The starting design is a nanobody aimed at a nuclear transport factor 2 family protein from Gammaproteobacteria.

Target: MNDSKKLEHFLHVQVEHWNKGDKEGFLGCYRDIAENGLDIEYVGYPKADPWVTLNAMWDQEREKIRIDILAAIVSGNEAACHHRNNRTTGEPATHTIELYKFENGHLSARYFIGR

Starting nanobody: QVQLAETGGGLVQPGGARTLSCAASESILIIADMGWYRQAPGKPRELVAEIDFNGRANYGDSLKGRFTISRDNAANTVNLQMNNLAPEDTALYYCNAGVFLGISLLRYWGQGTQVTVSS

Predicted structure:
């Protein structure tokens, strides 16, 4: 599977695992694609510790949020995703734009968090 | 889960000074902004000062010049230096922080610390 196909697969699989409550599957898809490293960044802020961020995301948010992929566009080894984060608590949905780059086993994710 | 601990409140005489301090319990997450709000009895909560990650500060109306906010990103603390205090500054002062948690920017509040300016 080439890098573009791996990236496209990853974008959908991570959301599938999230929505079905499979933590090992969710973390595993990051582990599998990011063989040579993982970066996570909130745009405009220093890079976060990626595994701390993913574990906190799961532990604190998974039960509160169901994700709809509104758009996922892959071009070569880069992608842009628009997610709607639906709240199980009845609050209004929030939105994220996520930018991905995948090259030589390294995955970079950059998040725009809707206010 | 993120907890904010305020210190520095108490009684102060008119014209006096006080420094409020607030520390966030979490040191690993990215704290986008920190700030102070205050609420006097029977009044709405109002902004005192806020400061973003890059040190840009905003102040409530008429408070700039007397109040100065500063932030230590390494310690995840925010300080409010209050000078020339007057009875109208008597209020419960709340620490506030915006924290990136996964795919959310969540807003956390401290329990508040009382500043009382006695006439």
């Amino acid at each position: 599977m080439n890098d573009s196909k791996k990236l496209e697969h990853f974008l959908h699989v991570q959301v599938e695992h999230w929505n079905k409550g499979d933590k090992e599957g969710f973390l595993g898809c990051y582990r599998d694609i990011a063989e040579n490293g993982l970066d996570i960044e909130y745009v405009g802020y220093p890079k976060a510790d990626p595994w701390v961020t993913l574990n906190a995301m799961w532990d604190q948010e998974r039960e509160k949020i169901r994700i709809d992929i509104l758009a996922a566009i892959v071009s070569g080894n880069e992608a842009a995703c628009h997610h709607r984060n639906n709240r199980t608590t009845g609050e209004p949905a929030t939105h994220t734009i996520e930018l991905y780059k995948f090259e030589n086993g390294h995955l970079s994710a950059r998040y725009f968090i809707g206010r | 889960q993120v907890q904010l601990a305020e210190t520095g409140g108490g009684l102060v005489q008119p014209g006096g000074a006080r420094t409020l301090s607030c520390a966030a319990s979490e040191s690993i997450l990215i704290i986008a902004d920190m700030g102070w709000y205050r609420q006097a009895p029977g009044k709405p909560r109002e902004l005192v000062a806020e400061i973003d990650f890059n040190g840009r500060a905003n102040y409530g109306d008429s408070l700039k010049g007397r109040f100065t906010i500063s932030r230590d990103n390494a310690a995840n603390t925010v300080n409010l230096q209050m000078n020339n205090l007057a009875p109208e500054d008597t209020a419960l002062y709340y620490c506030n922080a915006g924290v990136f948690l996964g795919i959310s920017l969540l807003r956390y509040w401290g329990q508040g610390t009382q500043v009382t300016v006695s006439s």

All structures here are computer models, and the binding outcomes are predictions drawn from them. Residues are numbered sequentially along each chain, without an antibody numbering scheme.

The binder's CDR3 loop makes most of the contact. Phe100 lies against target Tyr42, Tyr45 and Ile113, Ile103 meets target Met57, Ile65 and Asn85, and Ser104 hydrogen-bonds to target Glu61 and Arg87. From CDR1 and CDR2, Ile30, Ala32 and Phe53 gather around target Tyr45. Each mutant is made from the running best, initially this design, and compared with it.

## Mutant 1

Problem: Does Gly102 to Phe, in CDR3, improve or worsen predicted binding?

Solution: It worsens it greatly. The glycine backbone hydrogen-bonds to target Tyr42, whereas the mutant has no reliable placement on the target. Perhaps the ring is hard to accommodate with the rest of the binder unchanged.

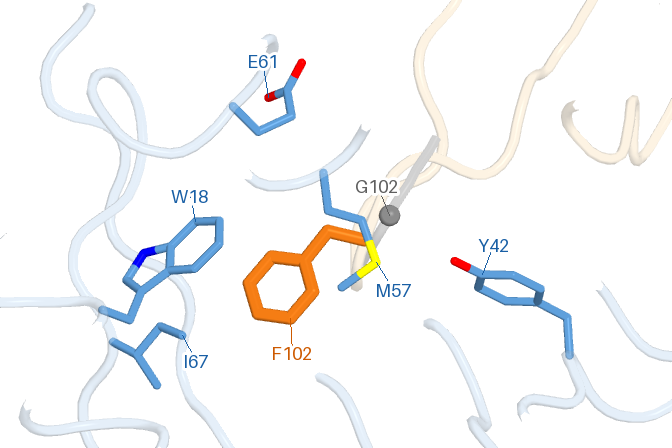
Gly102 to Phe near target Tyr42, Met57 and Glu61, with the old side chain gray, the new one orange and target residues blue. Dashes in these pictures mark polar contacts in a single prediction; some don't hold up in repeat predictions, and the text doesn't count them.

## Mutant 2

Problem: Which way does predicted affinity move with Ala32 to Leu, Phe100 to Tyr and Ser104 to Gly?

Solution: Sharply downward. Two mutations enlarge side chains touching target Tyr45, and the third removes the hydroxyl serving target Glu61 and Arg87. No dependable complex emerges, and the blame cannot be divided.

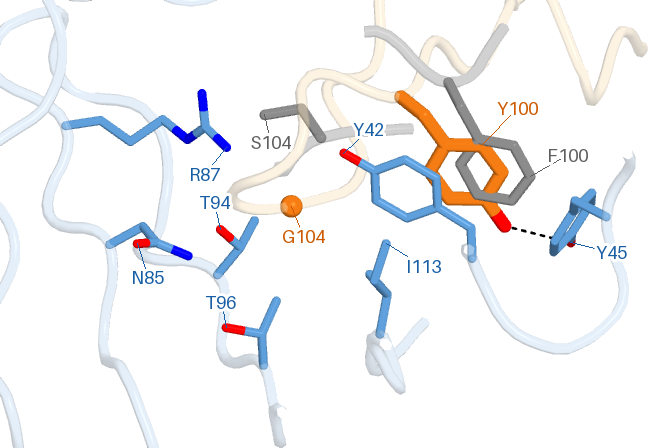
Phe100 to Tyr and Ser104 to Gly, with target Tyr42, Tyr45 and Arg87.

## Mutant 3

Problem: Is Ser104 to Tyr predicted to be affinity-enhancing, affinity-reducing or affinity-neutral?

Solution: Strongly affinity-reducing. The mutant's position on the target becomes uncertain. Tyrosine keeps a hydroxyl but carries it on a long ring, probably too bulky for serine's place by target Glu61 and Arg87.

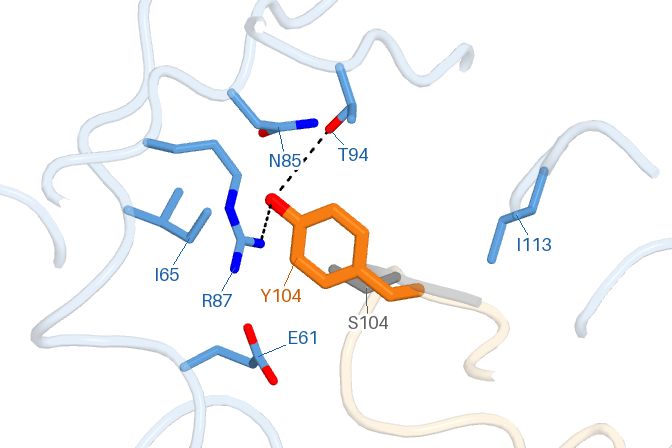
Ser104 to Tyr, with target Glu61, Arg87 and Thr94.

## Mutant 4

Problem: Does modelled binding get worse or better with Gly98 to Trp, Gly102 to Phe and Ile103 to Leu?

Solution: Better, most likely, and this becomes the running best. Trp98 rests against target Arg115, where glycine had no lasting contact. Phe102 covers target Tyr42, Thr53, Ala56 and Met57. Leu103 keeps target Met57 and Ile65, reaches Trp18, and moves its backbone hydrogen bond from Glu61 to Asn85.

The binder shifts, giving up contacts with target Val52 and Ile113, while its Asp33 gains a salt bridge to target Arg115. Phe102 fares badly alone, so its companions presumably help accommodate it, but no single mutation can take the credit.

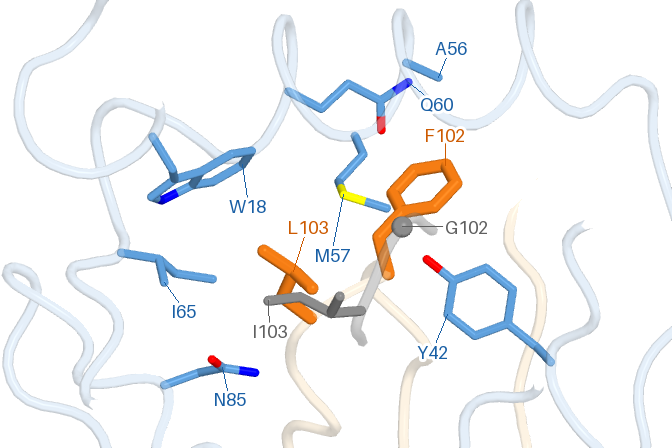
Ile103 to Leu and Gly102 to Phe, with target Trp18, Tyr42, Met57 and Ile65.

## Mutant 5

Problem: What would you expect Asn54 to Gly, in CDR2, to do to binding strength?

Solution: Probably nothing. The asparagine only grazes target Gly44, so little seems lost when glycine lets go. Small contact gains in CDR3 make no evident difference.

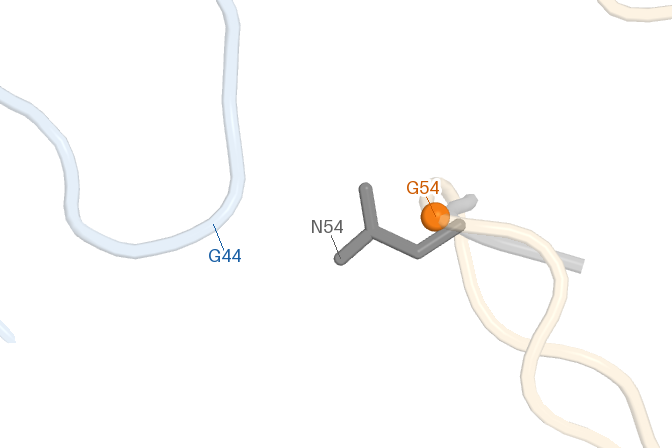
Asn54 to Gly, with target Gly44.

## Mutant 6

Problem: Does Leu106 to Ile, in CDR3, improve or worsen predicted binding?

Solution: Neither; it looks neutral. Both isomers lie against target Arg87 and Glu91, which suggests that the branch position matters little here. Leucine stays.

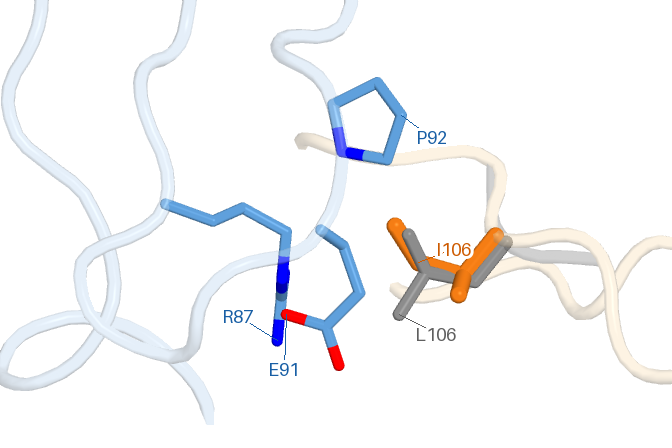
Leu106 to Ile, with target Arg87 and Glu91.

## Mutant 7

Problem: Which way does predicted affinity move with Leu101 to Lys, in CDR3?

Solution: Upward, and Lys101 joins the running best. The contacts do not explain why: both side chains merely brush target Glu61, and binder Ile30 and Ala32 lose touch with target Tyr45. A positive charge may simply suit the glutamate's neighbourhood.

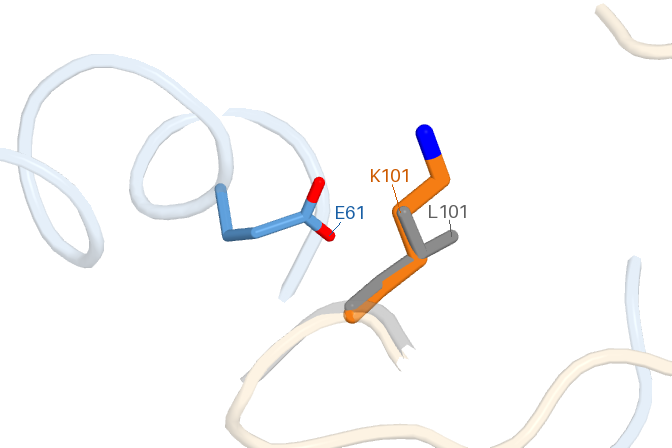
Leu101 to Lys, with target Glu61.

## Mutant 8

Problem: Categorise the predicted effect of Ile28 to Leu, in CDR1: enhancing, reducing or neutral.

Solution: Neutral. Neither side chain holds a steady contact with the target. Binder Ile30 returns to target Tyr45 without apparent benefit, and Ile28 stays.

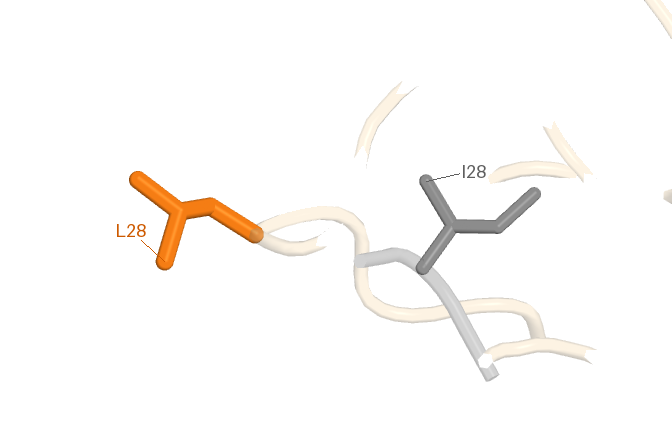
Ile28 to Leu, with the old binder laid onto the new pose and no target residue near enough to draw.

## Mutant 9

Problem: Does modelled binding get worse or better with Ser104 to Lys?

Solution: Worse, most likely. Lysine gains a salt bridge to target Glu61, but gives up serine's hydrogen bond to target Arg87 and approaches the like charge of target Lys64. Binder Leu105 loses its backbone hydrogen bond to target Thr94, and Leu106 leaves target Arg87 and Glu91. The longer side chain seems to unseat its neighbours.

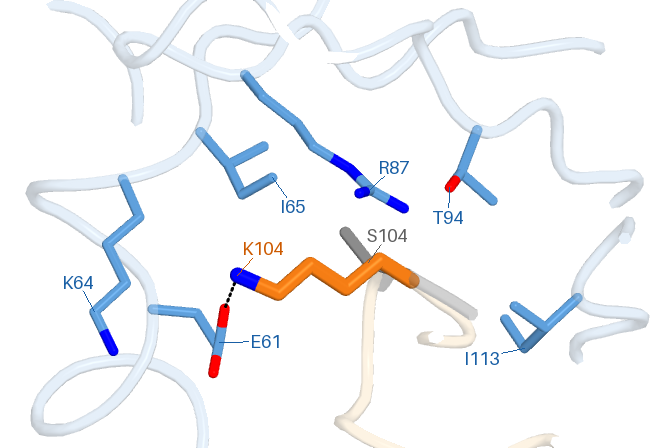
Ser104 to Lys, with target Glu61, Lys64, Arg87 and Thr94.

## Mutant 10

Problem: What would you expect Phe100 to Ile to do to binding strength?

Solution: Probably strengthen it, and Ile100 enters the running best. Isoleucine keeps target Tyr42 and Tyr45 and adds Ile113. Binder Ile30 now meets both tyrosines and Ala32 regains target Tyr45, although Phe102 and Leu105 each give up some packing. The smaller hydrophobic side chain may let CDR1 settle closer.

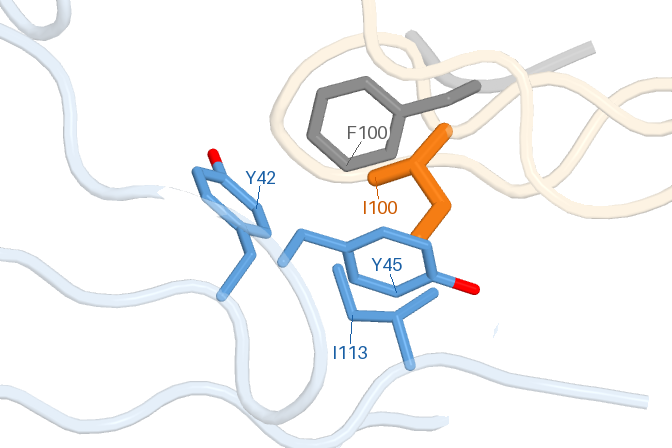
Phe100 to Ile, with target Tyr42, Tyr45 and Ile113.

## Mutant 11

Problem: Do Asp33 to Asn, Phe102 to Tyr and Ser104 to Asp together improve or worsen predicted binding?

Solution: They worsen it greatly. Uncharged Asn33 loses the salt bridge to target Arg115, and one from binder Glu50 goes too. Tyr102 keeps most of phenylalanine's contacts. Asp104 pairs with target Arg87 but sits near the negative target Glu61. The charge changes are plausible causes, though none is isolated.

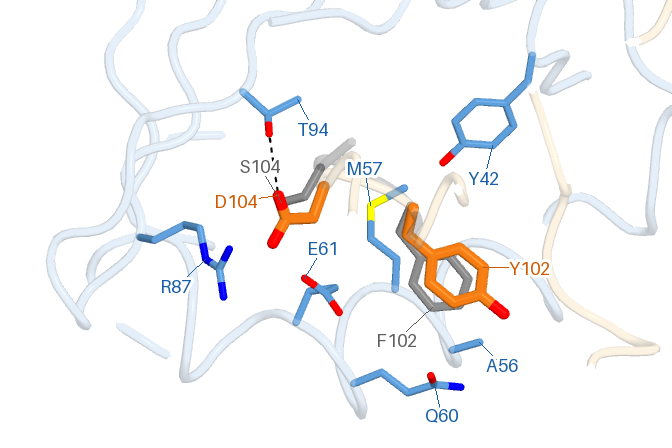
Phe102 to Tyr and Ser104 to Asp, with target Tyr42, Glu61 and Arg87.

## Mutant 12

Problem: Which way does predicted affinity move with Leu29 to Gly, in CDR1?

Solution: It stays about level, and leucine is kept. Neither residue engages the target. Binder Lys101, which in the running best now forms a salt bridge with target Glu61, loses that bridge but also escapes target Lys64, so those effects may cancel.

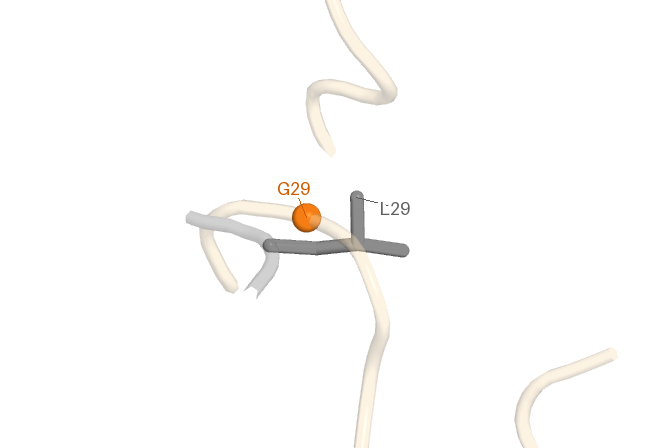
Leu29 to Gly, with no target residue near enough to draw.

## Mutant 13

Problem: Is Ile28 to Phe predicted to be affinity-enhancing, affinity-reducing or affinity-neutral?

Solution: Affinity-neutral, so it is not kept. Isoleucine skims target Ala56 and Gln60, while the ring lies along the target helix at Val52, Thr53 and Ala56. Binder Ala32 loses target Tyr45. Extra contact at this edge apparently adds little overall.

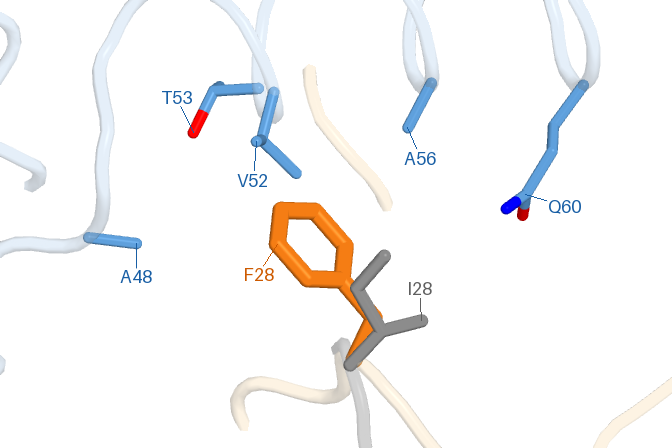
Ile28 to Phe, with target Val52, Thr53 and Ala56.

## Mutant 14

Problem: Does modelled binding get worse or better with Ile30 to Thr, Phe102 to Tyr and Leu105 to Ile?

Solution: Worse, most likely. Thr30 keeps target Tyr45 but loses Tyr42. Tyr102 trades target Glu61 for Thr53, and binder Lys101 loses its salt bridge. Ile105 preserves leucine's contacts with target Thr94, Gly114 and Arg115. Reduced hydrophobic cover at position 30 could contribute, but the effects cannot be separated.

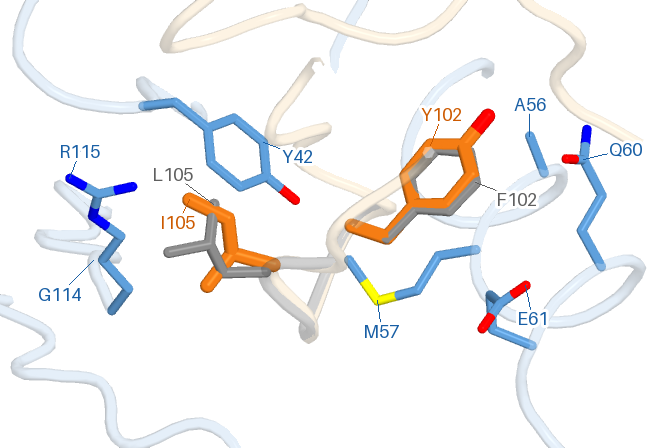
Phe102 to Tyr and Leu105 to Ile, with target Tyr42, Met57, Gly114 and Arg115.

## Mutant 15

Problem: What would you expect Phe53 to Tyr, Trp98 to Asp and Lys101 to Phe to do to binding strength?

Solution: Probably weaken it. Tyr53 still lies on target Tyr45 and Pro46. Asp98, despite its opposite charge, fails to engage target Arg115 as tryptophan does, and the bridge from binder Glu50 disappears. Phe101 cannot form a salt bridge with target Glu61. The changes at 98 and 101 look the likelier causes.

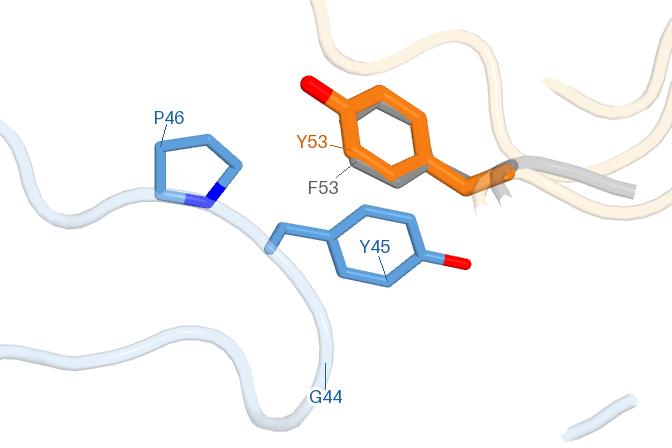
Phe53 to Tyr, with target Tyr45 and Pro46.

## Mutant 16

Problem: Does Leu105 to Tyr improve or worsen predicted binding?

Solution: Neither, and leucine stays. Tyrosine keeps the backbone hydrogen bond to target Thr94 and the packing against Gly114 and Arg115, adding contact with Ile113 and a hydrogen bond to Arg115. Binder Glu50 loses its bridge to that arginine, perhaps offsetting the gain.

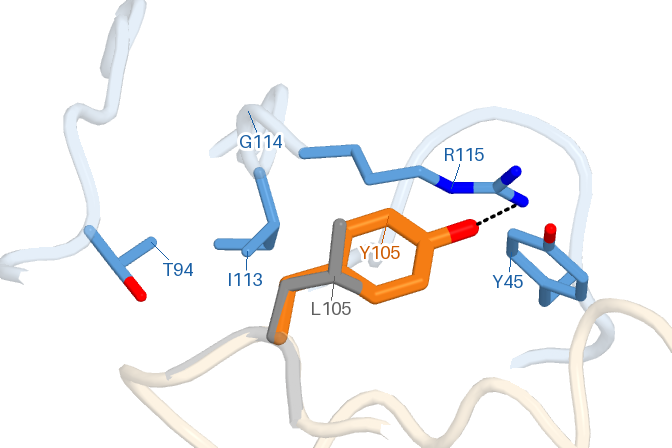
Leu105 to Tyr, with target Thr94, Ile113 and Arg115.

## Mutant 17

Problem: Which way does predicted affinity move with Asp33 to Glu, in CDR1?

Solution: Essentially nowhere, and aspartate stays. Either acid forms the salt bridge with target Arg115, so charge appears to matter more than length.

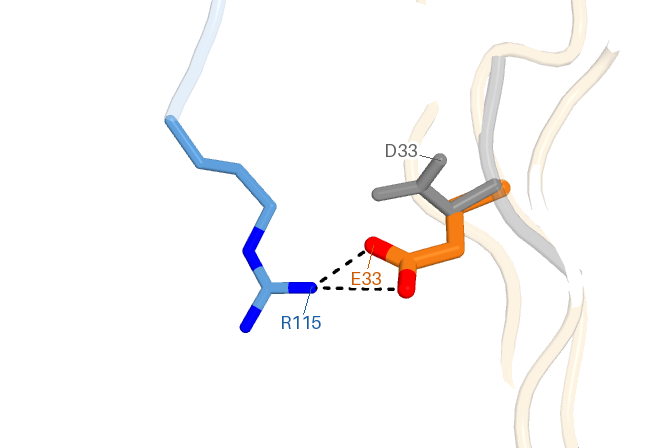
Asp33 to Glu, with target Arg115.

## Mutant 18

Problem: Categorise the predicted effect of Ile30 to Asn: enhancing, reducing or neutral.

Solution: Reducing. Asparagine keeps target Tyr45 but loses Tyr42, as threonine does, and binder Ala32 slips off target Tyr45. This single mutation suggests that the two rings are better served by a hydrophobic partner than a polar one.

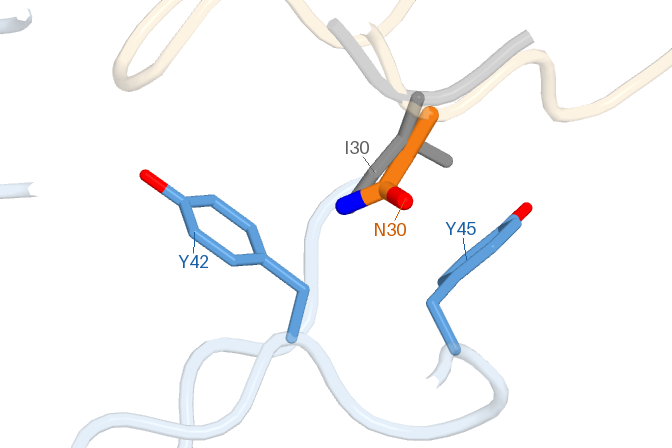
Ile30 to Asn, with target Tyr42 and Tyr45.

## Mutant 19

Problem: Does modelled binding get worse or better with Ser104 to His?

Solution: Worse, most likely. Histidine hydrogen-bonds to target Glu61 instead of Arg87 and presses against target Thr94, whose backbone partner switches from binder Leu105 to Leu103. Binder Ile100 loses target Ile113, and Glu50 loses its salt bridge. As with lysine and tyrosine, added bulk seems to disturb the loop.

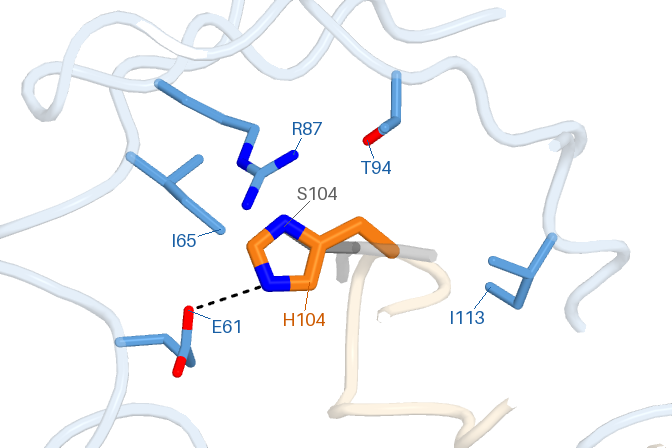
Ser104 to His, with target Glu61, Arg87 and Thr94.

## What the target wants

The best design overall is mutant 10, carrying Gly98 to Trp, Phe100 to Ile, Leu101 to Lys, Gly102 to Phe and Ile103 to Leu. Its interface is modelled with confidence, and it is predicted to bind far better than the start.

Final nanobody: QVQLAETGGGLVQPGGARTLSCAASESILIIADMGWYRQAPGKPRELVAEIDFNGRANYGDSLKGRFTISRDNAANTVNLQMNNLAPEDTALYYCNAWVIKFLSLLRYWGQGTQVTVSS

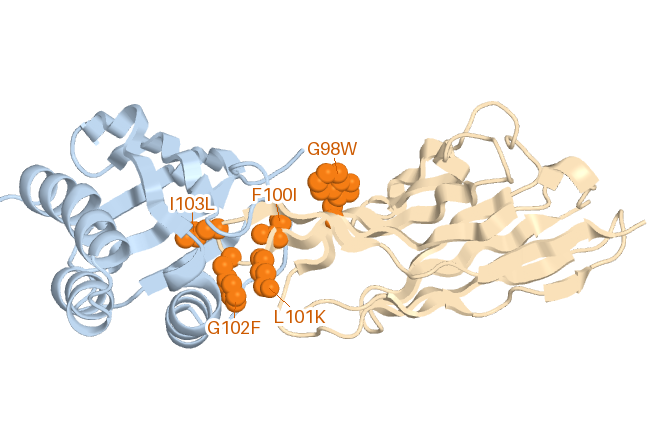
The final complex, with the target pale blue, the binder pale orange and side chains that differ from the start as orange spheres.

The predictions favor a largely hydrophobic CDR3, supported by CDR1. Target Tyr42 and Tyr45 suit isoleucine at binder positions 30 and 100, with Phe53 also covering Tyr45. Phe102 lies along the target helix at Ala56 and Met57, Leu103 reaches target Trp18 and Ile65, and Trp98 meets target Arg115; these three are supported only as a set.

Among polar contacts, the models favor an acid at binder position 33 for target Arg115, lysine at 101 near target Glu61, and a small serine at 104 to hydrogen-bond with target Arg87. Binder positions 28, 29, 54, 105 and 106 tolerate the single mutations tried, without predicted gain.

The predictions argue against a polar residue at 30, Phe102 without its companions, and, most consistently, replacing Ser104, even when the replacement makes a new salt bridge.